The target was an HNH domain-containing protein from Bifidobacterium.

Target sequence: MSRRKTDNPSKKTCDMVDSRDGYRCVRCGRSLYAVSGSRHHRMLRKQAPKSIKHNVENLILLCGSGDTGCHGYVHANPAESYGKGWMVKSYEIPASKPLLTFHGWVLLHHDGTMAPYRMEKS

Starting minibinder sequence: MTEEEFMKELGGKSDLSDKGKKMKKMFRKFIKKKLPKIVEKYKNGEVKSEEDIYKLLKKWVKEDGIPFDSDDDNKGAILLIMKYLKSL

Modelled complex:
């Protein structure tokens, strides 16, 4: 079996992620119709095993690129990103890690759905 | 910046699904149609700020019956429009 040169999510996976996120940056809510954007791997490509790397719950839409917009912000602020679920540690499970979005906290399910998550604050 | 450069930057590099590409095309047509009117209003002093652009786009989205939420869908476009206006 030859190795593929590209290591990217499938078209089906990309369709699911884009539809789940409403074609908007999950952090700021800006439409990717009006601003540039990309799919961000919550558990980074270099850290994620194959069973997680391109799963829908490991992918979120962010405006910008790796150095611009919210995508750039997330990479430039790792402590905040790990705390808010924009990044996921290699020993964590993306589907179990709460994600802060412009609508509030959610969990992203392996099947491509999402549900509100209640963060306990007194 | 030229109008062509503005339109090329609008939406930027985004690898969207087929449905998302369709919606982006519709949004770009809407902005391209309205841009000359915004430019005219900027030159005559009627448009001075991002808030003025926001109010115009919100009004036109509603009048044209476009399926975009003007509050969220227009924010990125407003920043780019203001950049374009300042470059004229």
């Amino acid at each position: 079996m030859s190795r593929r040169k590209t290591d990217n999510p499938s078209k089906k996976t990309c369709d699911m992620v884009d539809s789940r996120d409403g074609y908007r940056c999950v952090r700021c809510g800006r439409s990717l119709y009006a601003v540039s954007g990309s799919r961000h791997h919550r558990m980074l490509r270099k850290q994620a095993p194959k069973s997680i790397k391109h799963n829908v719950e490991n992918l979120i839409l962010l405006c910008g690129s790796g150095d611009t917009g919210c995508h750039g912000y997330v990479h430039a602020n790792p402590a905040e990103s790990y705390g808010k679920g924009w990044m996921v540690k290699s020993y964590e499970i993306p589907a179990s890690k709460p994600l802060l979005t412009f609508h509030g906290w959610v969990l992203l399910h392996h099947d491509g759905t999402m549900a509100p998550y209640r963060m306990e604050k007194s | 910046m030229t109008e062509e450069e503005f339109m090329k930057e609008l939406g930027g590099k985004s690898d969207l699904s087929d449905k998302g590409k369709k919606m982006k095309k519709m949004f770009r047509k809407f902005i391209k149609k309205k841009l000359p009117k915004i430019v005219e209003k900027y030159k005559n002093g009627e448009v001075k700020s991002e808030e003025d652009i926001y109010k115009l786009l919100k009004k036109w989205v509603k009048e044209d019956g476009i399926p975009f939420d003007s509050d969220d869908d227009n924010k990125g476009a407003i920043l780019l429009i203001m950049k374009y206006l300042k470059s004229l």

Every structure and binding outcome described here was predicted by computation, not measured.

Step 1 changed binder Asp69 to Ser and Ala77 to Asn. Asp69, in a loop, had no steady target contact, and Ala77, in helix 4, grazed target Ala34. Owing to these swaps, the predicted complex weakened. The variant could not be placed confidently, and the sparse original contacts did not explain the loss.

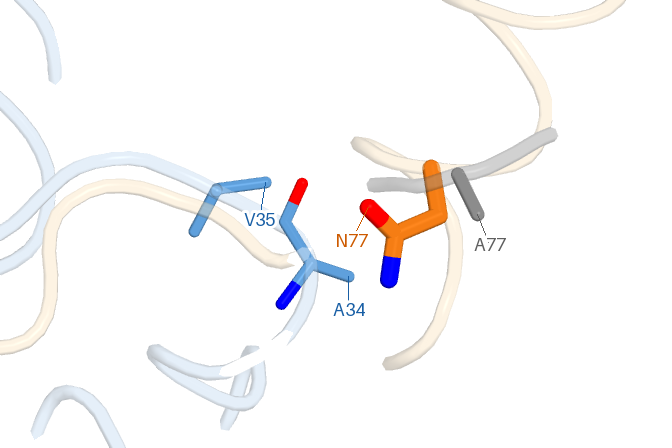
Ala77 to Asn near target Ala34 and Val35, overlaid on the earlier pose, with the old side chain gray, the new one orange and target residues blue. Dashes in these pictures mark polar contacts in a single prediction; the discussion ignores those that don't recur across predictions.

Step 2 changed Gly20 to Ala in helix 2, where the glycine lightly touched target Tyr23 and Tyr33. The variant was expected to bind more weakly than the working design, still the starting sequence. No reliable pose emerged, suggesting that even a methyl group was hard to accommodate beside these tyrosines.

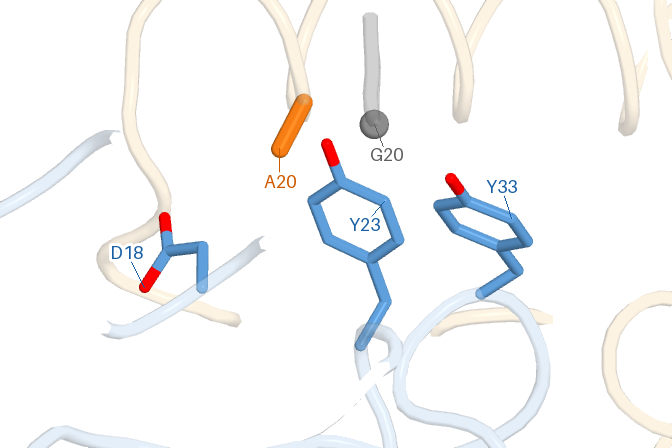
Gly20 to Ala, with target Asp18, Tyr23 and Tyr33.

Step 3 combined two loop swaps, Leu10 to Tyr and Asp15 to Asn. Leu10 brushed target Ala34, while binder Asp15 held target Arg39 through a salt bridge and a backbone hydrogen bond. Predicted binding fell below that of the working design, and the pose became uncertain. Neutral Asn cannot form a salt bridge, although the bulkier Tyr may also have contributed.

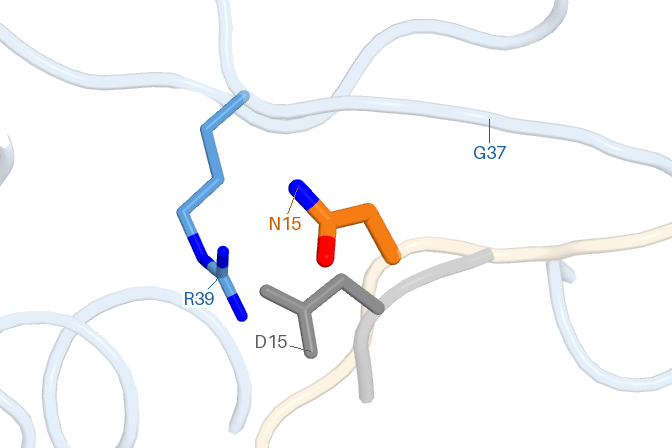
Binder Asp15 to Asn, with target Gly37 and Arg39.

Step 4 changed the loop residues Ser17 to Val and Asp73 to Glu. Ser17 lay against target Asp15 and hydrogen-bonded through its backbone to target Asp18; Asp73 formed a salt bridge with target Arg24. In the model, the pair appeared to leave the binder worse at binding, without a dependable placement. Branched, nonpolar Val may have suited its acidic neighbors poorly, but its effect could not be separated from that of Glu.

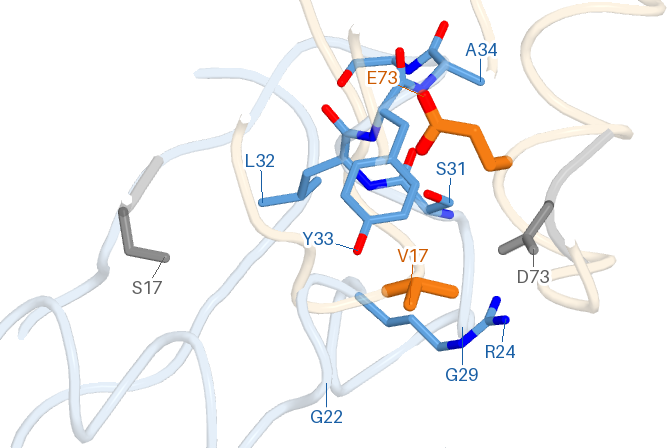
Ser17 to Val and Asp73 to Glu, overlaid on the earlier pose, with target residues including Arg24, Ser31 and Tyr33.

Step 5 changed Lys13 to Asn and Gly20 to Pro. Lys13, in a loop, skimmed target Ser36 and Gly37, and Gly20 sat beside the two tyrosines. With these swaps, the modelled complex weakened and its arrangement was unresolved. Proline adds bulk and can distort a helix, either of which could have mattered, though it was not tested alone.

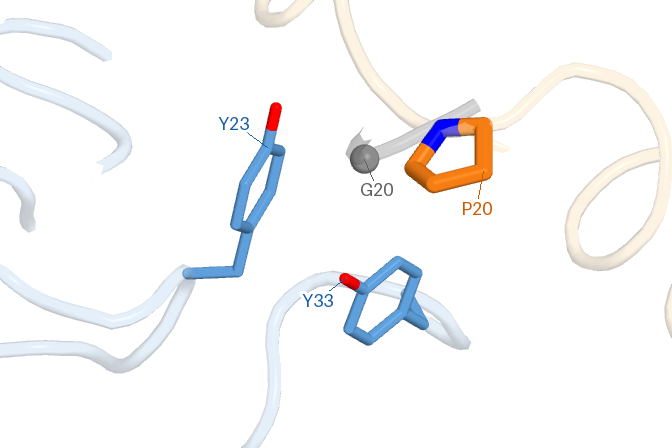
Gly20 to Pro, with target Tyr23 and Tyr33.

Step 6 changed Lys19 to Glu and Lys24 to Asn, both in helix 2. Lys19 made slight contact with target Tyr23, and Lys24 rested on target Tyr33. Weaker binding than the working design's was expected, and no trustworthy pose was found. Shorter Asn may have lost the packing that lysine's long chain offers an aromatic ring; the charge reversal at position 19 was another possible cause.

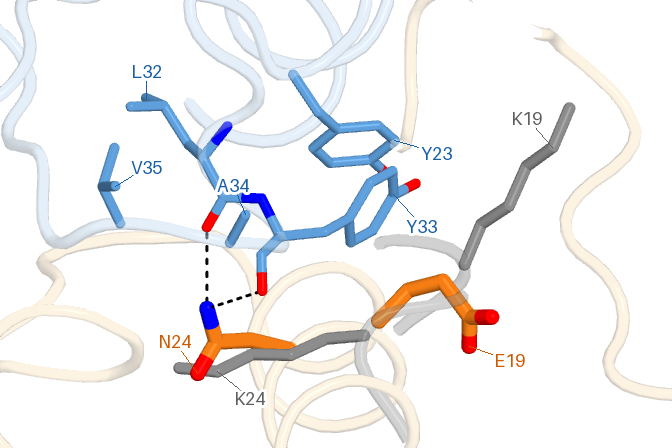
Lys24 to Asn and Lys19 to Glu, with target residues including Tyr23 and Tyr33.

Step 7 changed Asp73 to Gln and Lys75 to Val in the loop before helix 4. Asp73 paired with target Arg24, whereas Lys75 had no persistent contact. The predicted binding improved, and the variant became the working design. Gln73 gave up the salt bridge, hydrogen-bonded to target Ser31 and packed against Ser31 and Tyr33; Val75 made no steady contact. A longer, neutral amide plausibly suited this patch, but neither swap could be credited alone.

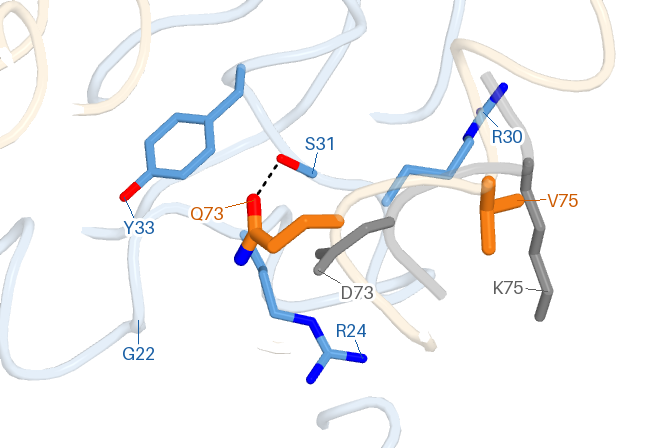
Asp73 to Gln and Lys75 to Val, with target Gly22, Arg24, Arg30, Ser31 and Tyr33.

Step 8 changed Ser17 to His and Asp72 to Tyr. Ser17 packed against target Asp15 and Asp18, with a backbone hydrogen bond to the latter, and the loop residue Asp72 now formed a salt bridge with target Arg24. The swaps appeared to leave the modelled binder much worse at binding, with no well-defined pose. Crowding at position 17, lost charge pairing at position 72, or both may have been responsible.

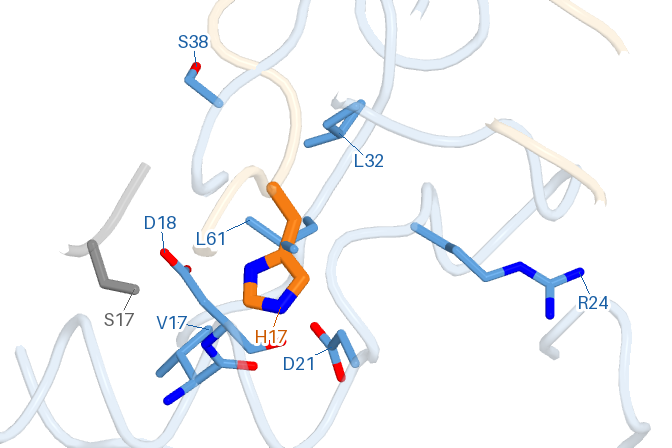
Ser17 to His, overlaid on the earlier pose, with target residues including Asp18, Leu32 and Ser38.

Step 9 changed Ile78 to Asp, at a helix 4 position with no steady target contact. Owing to this swap, the predicted complex strengthened greatly, and Asp78 was carried forward. It made no steady contact either, but binder Asp69 now packed on target Tyr23, and Val75 on target Gly29 and Arg30, while binder Gly11 lost a backbone hydrogen bond to target Ser36. The benefit was probably indirect, perhaps from a resettling of the preceding loop.

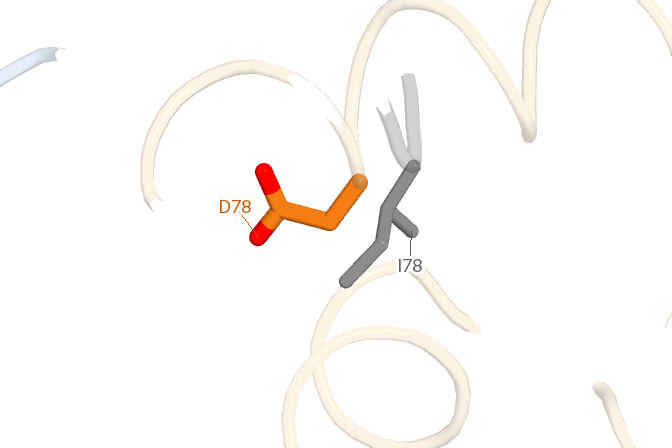
Ile78 to Asp, with no target residue close enough to be drawn.

Step 10 changed the loop residues Gly11 to Met and Ser14 to His. Gly11 shared a backbone hydrogen bond with target Ala34, and Ser14 hydrogen-bonded to the backbone of target Leu32, Val35 and Gly37. The variant was expected to bind far more weakly than the working design and could not be positioned with confidence. Such close approach to the target backbone probably left little room for larger side chains.

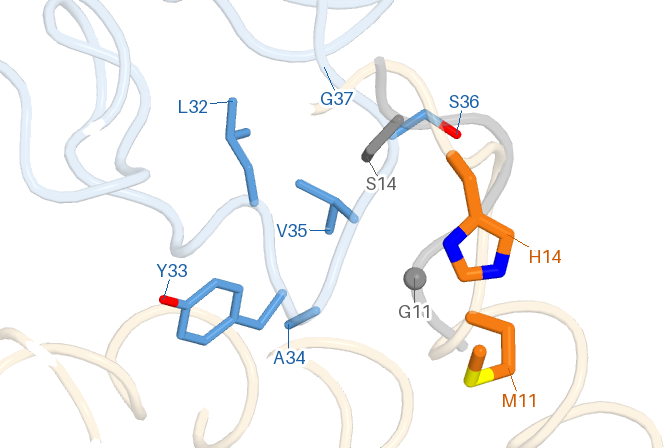
Ser14 to His and Gly11 to Met, with the target stretch from Leu32 to Gly37.

Step 11 changed Ser14 to Ala and Gly20 to Arg, replacing the same hydrogen-bonding serine and the glycine beside target Tyr23 and Tyr33. Predicted binding dropped sharply relative to the working design. Ala14 only grazed Tyr23, while Arg20 packed on target Asp18 and both tyrosines and hydrogen-bonded to Tyr33. Binder Leu16 moved from target Leu32 and Tyr33 to Tyr23, Ser17 stopped packing on target Asp15, and Asp72 gained packing on target Arg24. The missing hydroxyl, the added bulk or both had apparently displaced the loop.

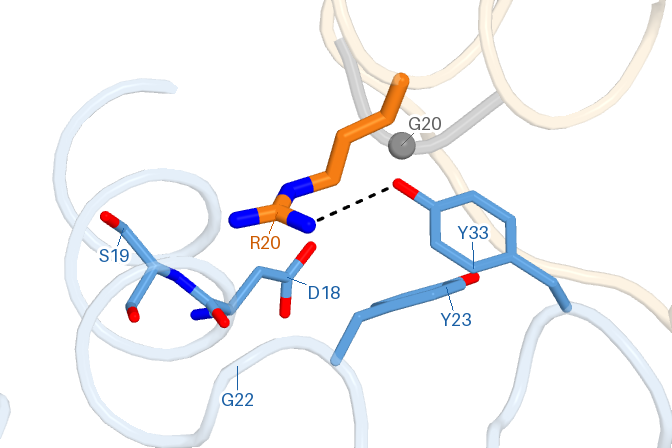
Gly20 to Arg, with target Asp18, Ser19, Gly22, Tyr23 and Tyr33.

Step 12 changed Lys19, at the edge of target Tyr23, to Phe. In the model, this left the binder about as good at binding, and the swap was not kept. Phe19 packed on Tyr23 and Ser17 gained a hydrogen bond to it, but Ser14 lost its bond to the backbone of target Val35. Gains and losses may have cancelled.

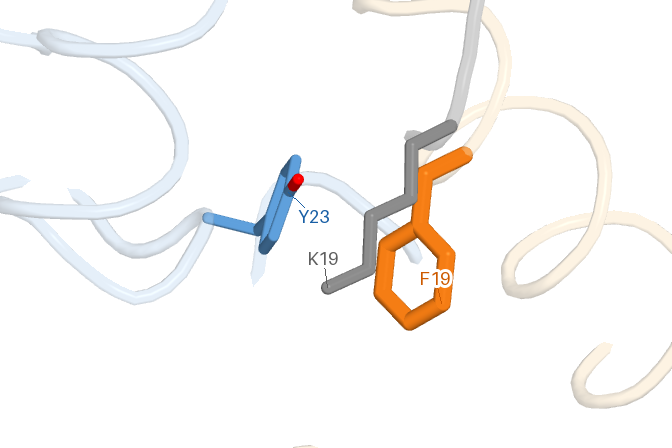
Lys19 to Phe, with target Tyr23.

Step 13 changed Asp72, by then only in faint contact with target Arg24, to Lys. With this swap, the predicted complex weakened severely. Lys72 packed on Arg24 and made a backbone hydrogen bond to it, while Asp69 lost its packing on target Tyr23. Replacing a negative charge with a positive one beside arginine likely outweighed the new contacts.

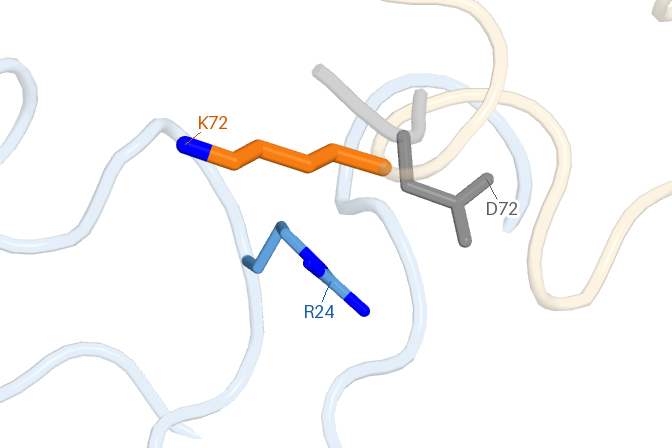
Asp72 to Lys, with target Arg24.

Step 14 changed Leu16 to Ser, at a loop position packed against target Leu32 and Tyr33. Much weaker binding was expected than for the working design, and no credible pose remained. Small, polar Ser presumably could not cover this hydrophobic surface, implicating Leu16 as an anchor.

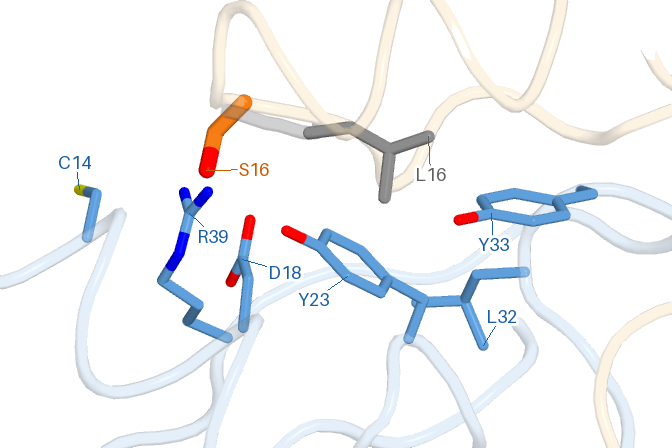
Leu16 to Ser, overlaid on the earlier pose, with target residues including Tyr23, Leu32 and Tyr33.

Step 15 changed Leu79 to Trp in helix 4, where the leucine just reached target Arg30. Predicted binding was greatly weakened relative to the working design. Trp79 packed on Arg30, and Asp72 regained its salt bridge with target Arg24. These added contacts did not account for the decline; the large ring may have fitted poorly.

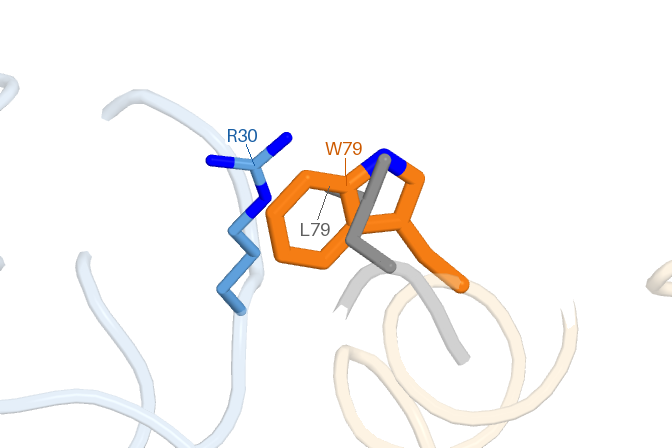
Leu79 to Trp, with target Arg30.

Step 16 changed the same Leu79, marginally in contact with target Arg30, to Glu. The swap appeared to leave the modelled binder better at binding and was retained. Glu79 formed a salt bridge with Arg30, while binder Ser14 gained packing on target Leu32 and binder Asp15 on target Ser38. Complementary charge seemed to suit Arg30 better than hydrophobic bulk.

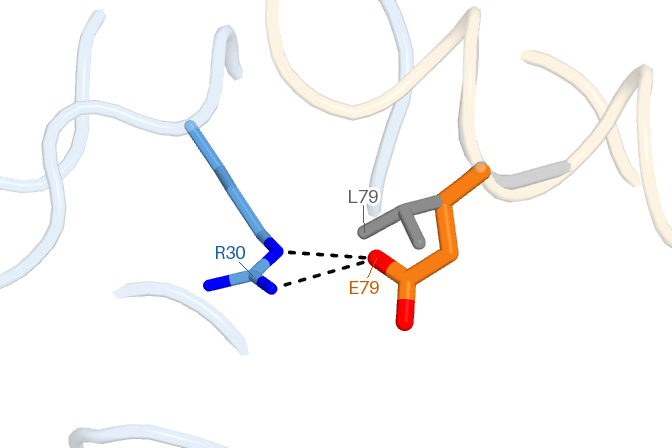
Leu79 to Glu, with target Arg30.

The best design carried Asp73 to Gln, Lys75 to Val, Ile78 to Asp and Leu79 to Glu. Its interface was modelled confidently, and it was predicted to bind far better than the starting design.

Final sequence: MTEEEFMKELGGKSDLSDKGKKMKKMFRKFIKKKLPKIVEKYKNGEVKSEEDIYKLLKKWVKEDGIPFDSDDQNVGADELIMKYLKSL

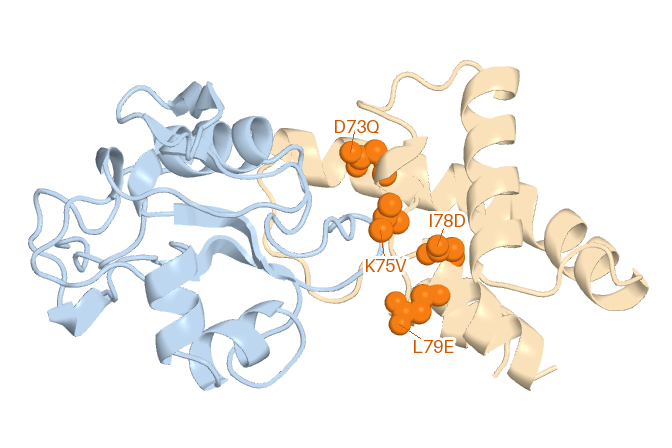
The whole final complex, with the target pale blue, the binder pale orange and side chains differing from the start as orange spheres.

Overall, the predictions favored a binder that gripped the target loop from Ser31 to Val35. Hydrophobic Leu16 covered target Leu32 and Tyr33, supported at Tyr33 by Met23, Lys24 and Phe27, although Met23 and Phe27 were never varied. Small Gly11 and Ser14 hydrogen-bonded to the target backbone, and Gly20 left room beside the tyrosines. Gln73 and Val75, introduced together, engaged target Ser31 through side-chain and backbone hydrogen bonds.

Around this core, the predictions favored acidic binder residues facing basic target residues: Asp15 at Arg39, Asp18 at Lys11, Asp72 near Arg24 and Glu79 at Arg30. Asp was also preferred to Ile at position 78, without direct contact. The changes to avoid were any tested enlargement of Gly20, a small polar residue at 16, a positive charge at 72 and a bulky aromatic at 79. Larger side chains at 11, 14 and 17 were also disfavored, though only in paired swaps, and added contacts alone did not signal stronger predicted binding.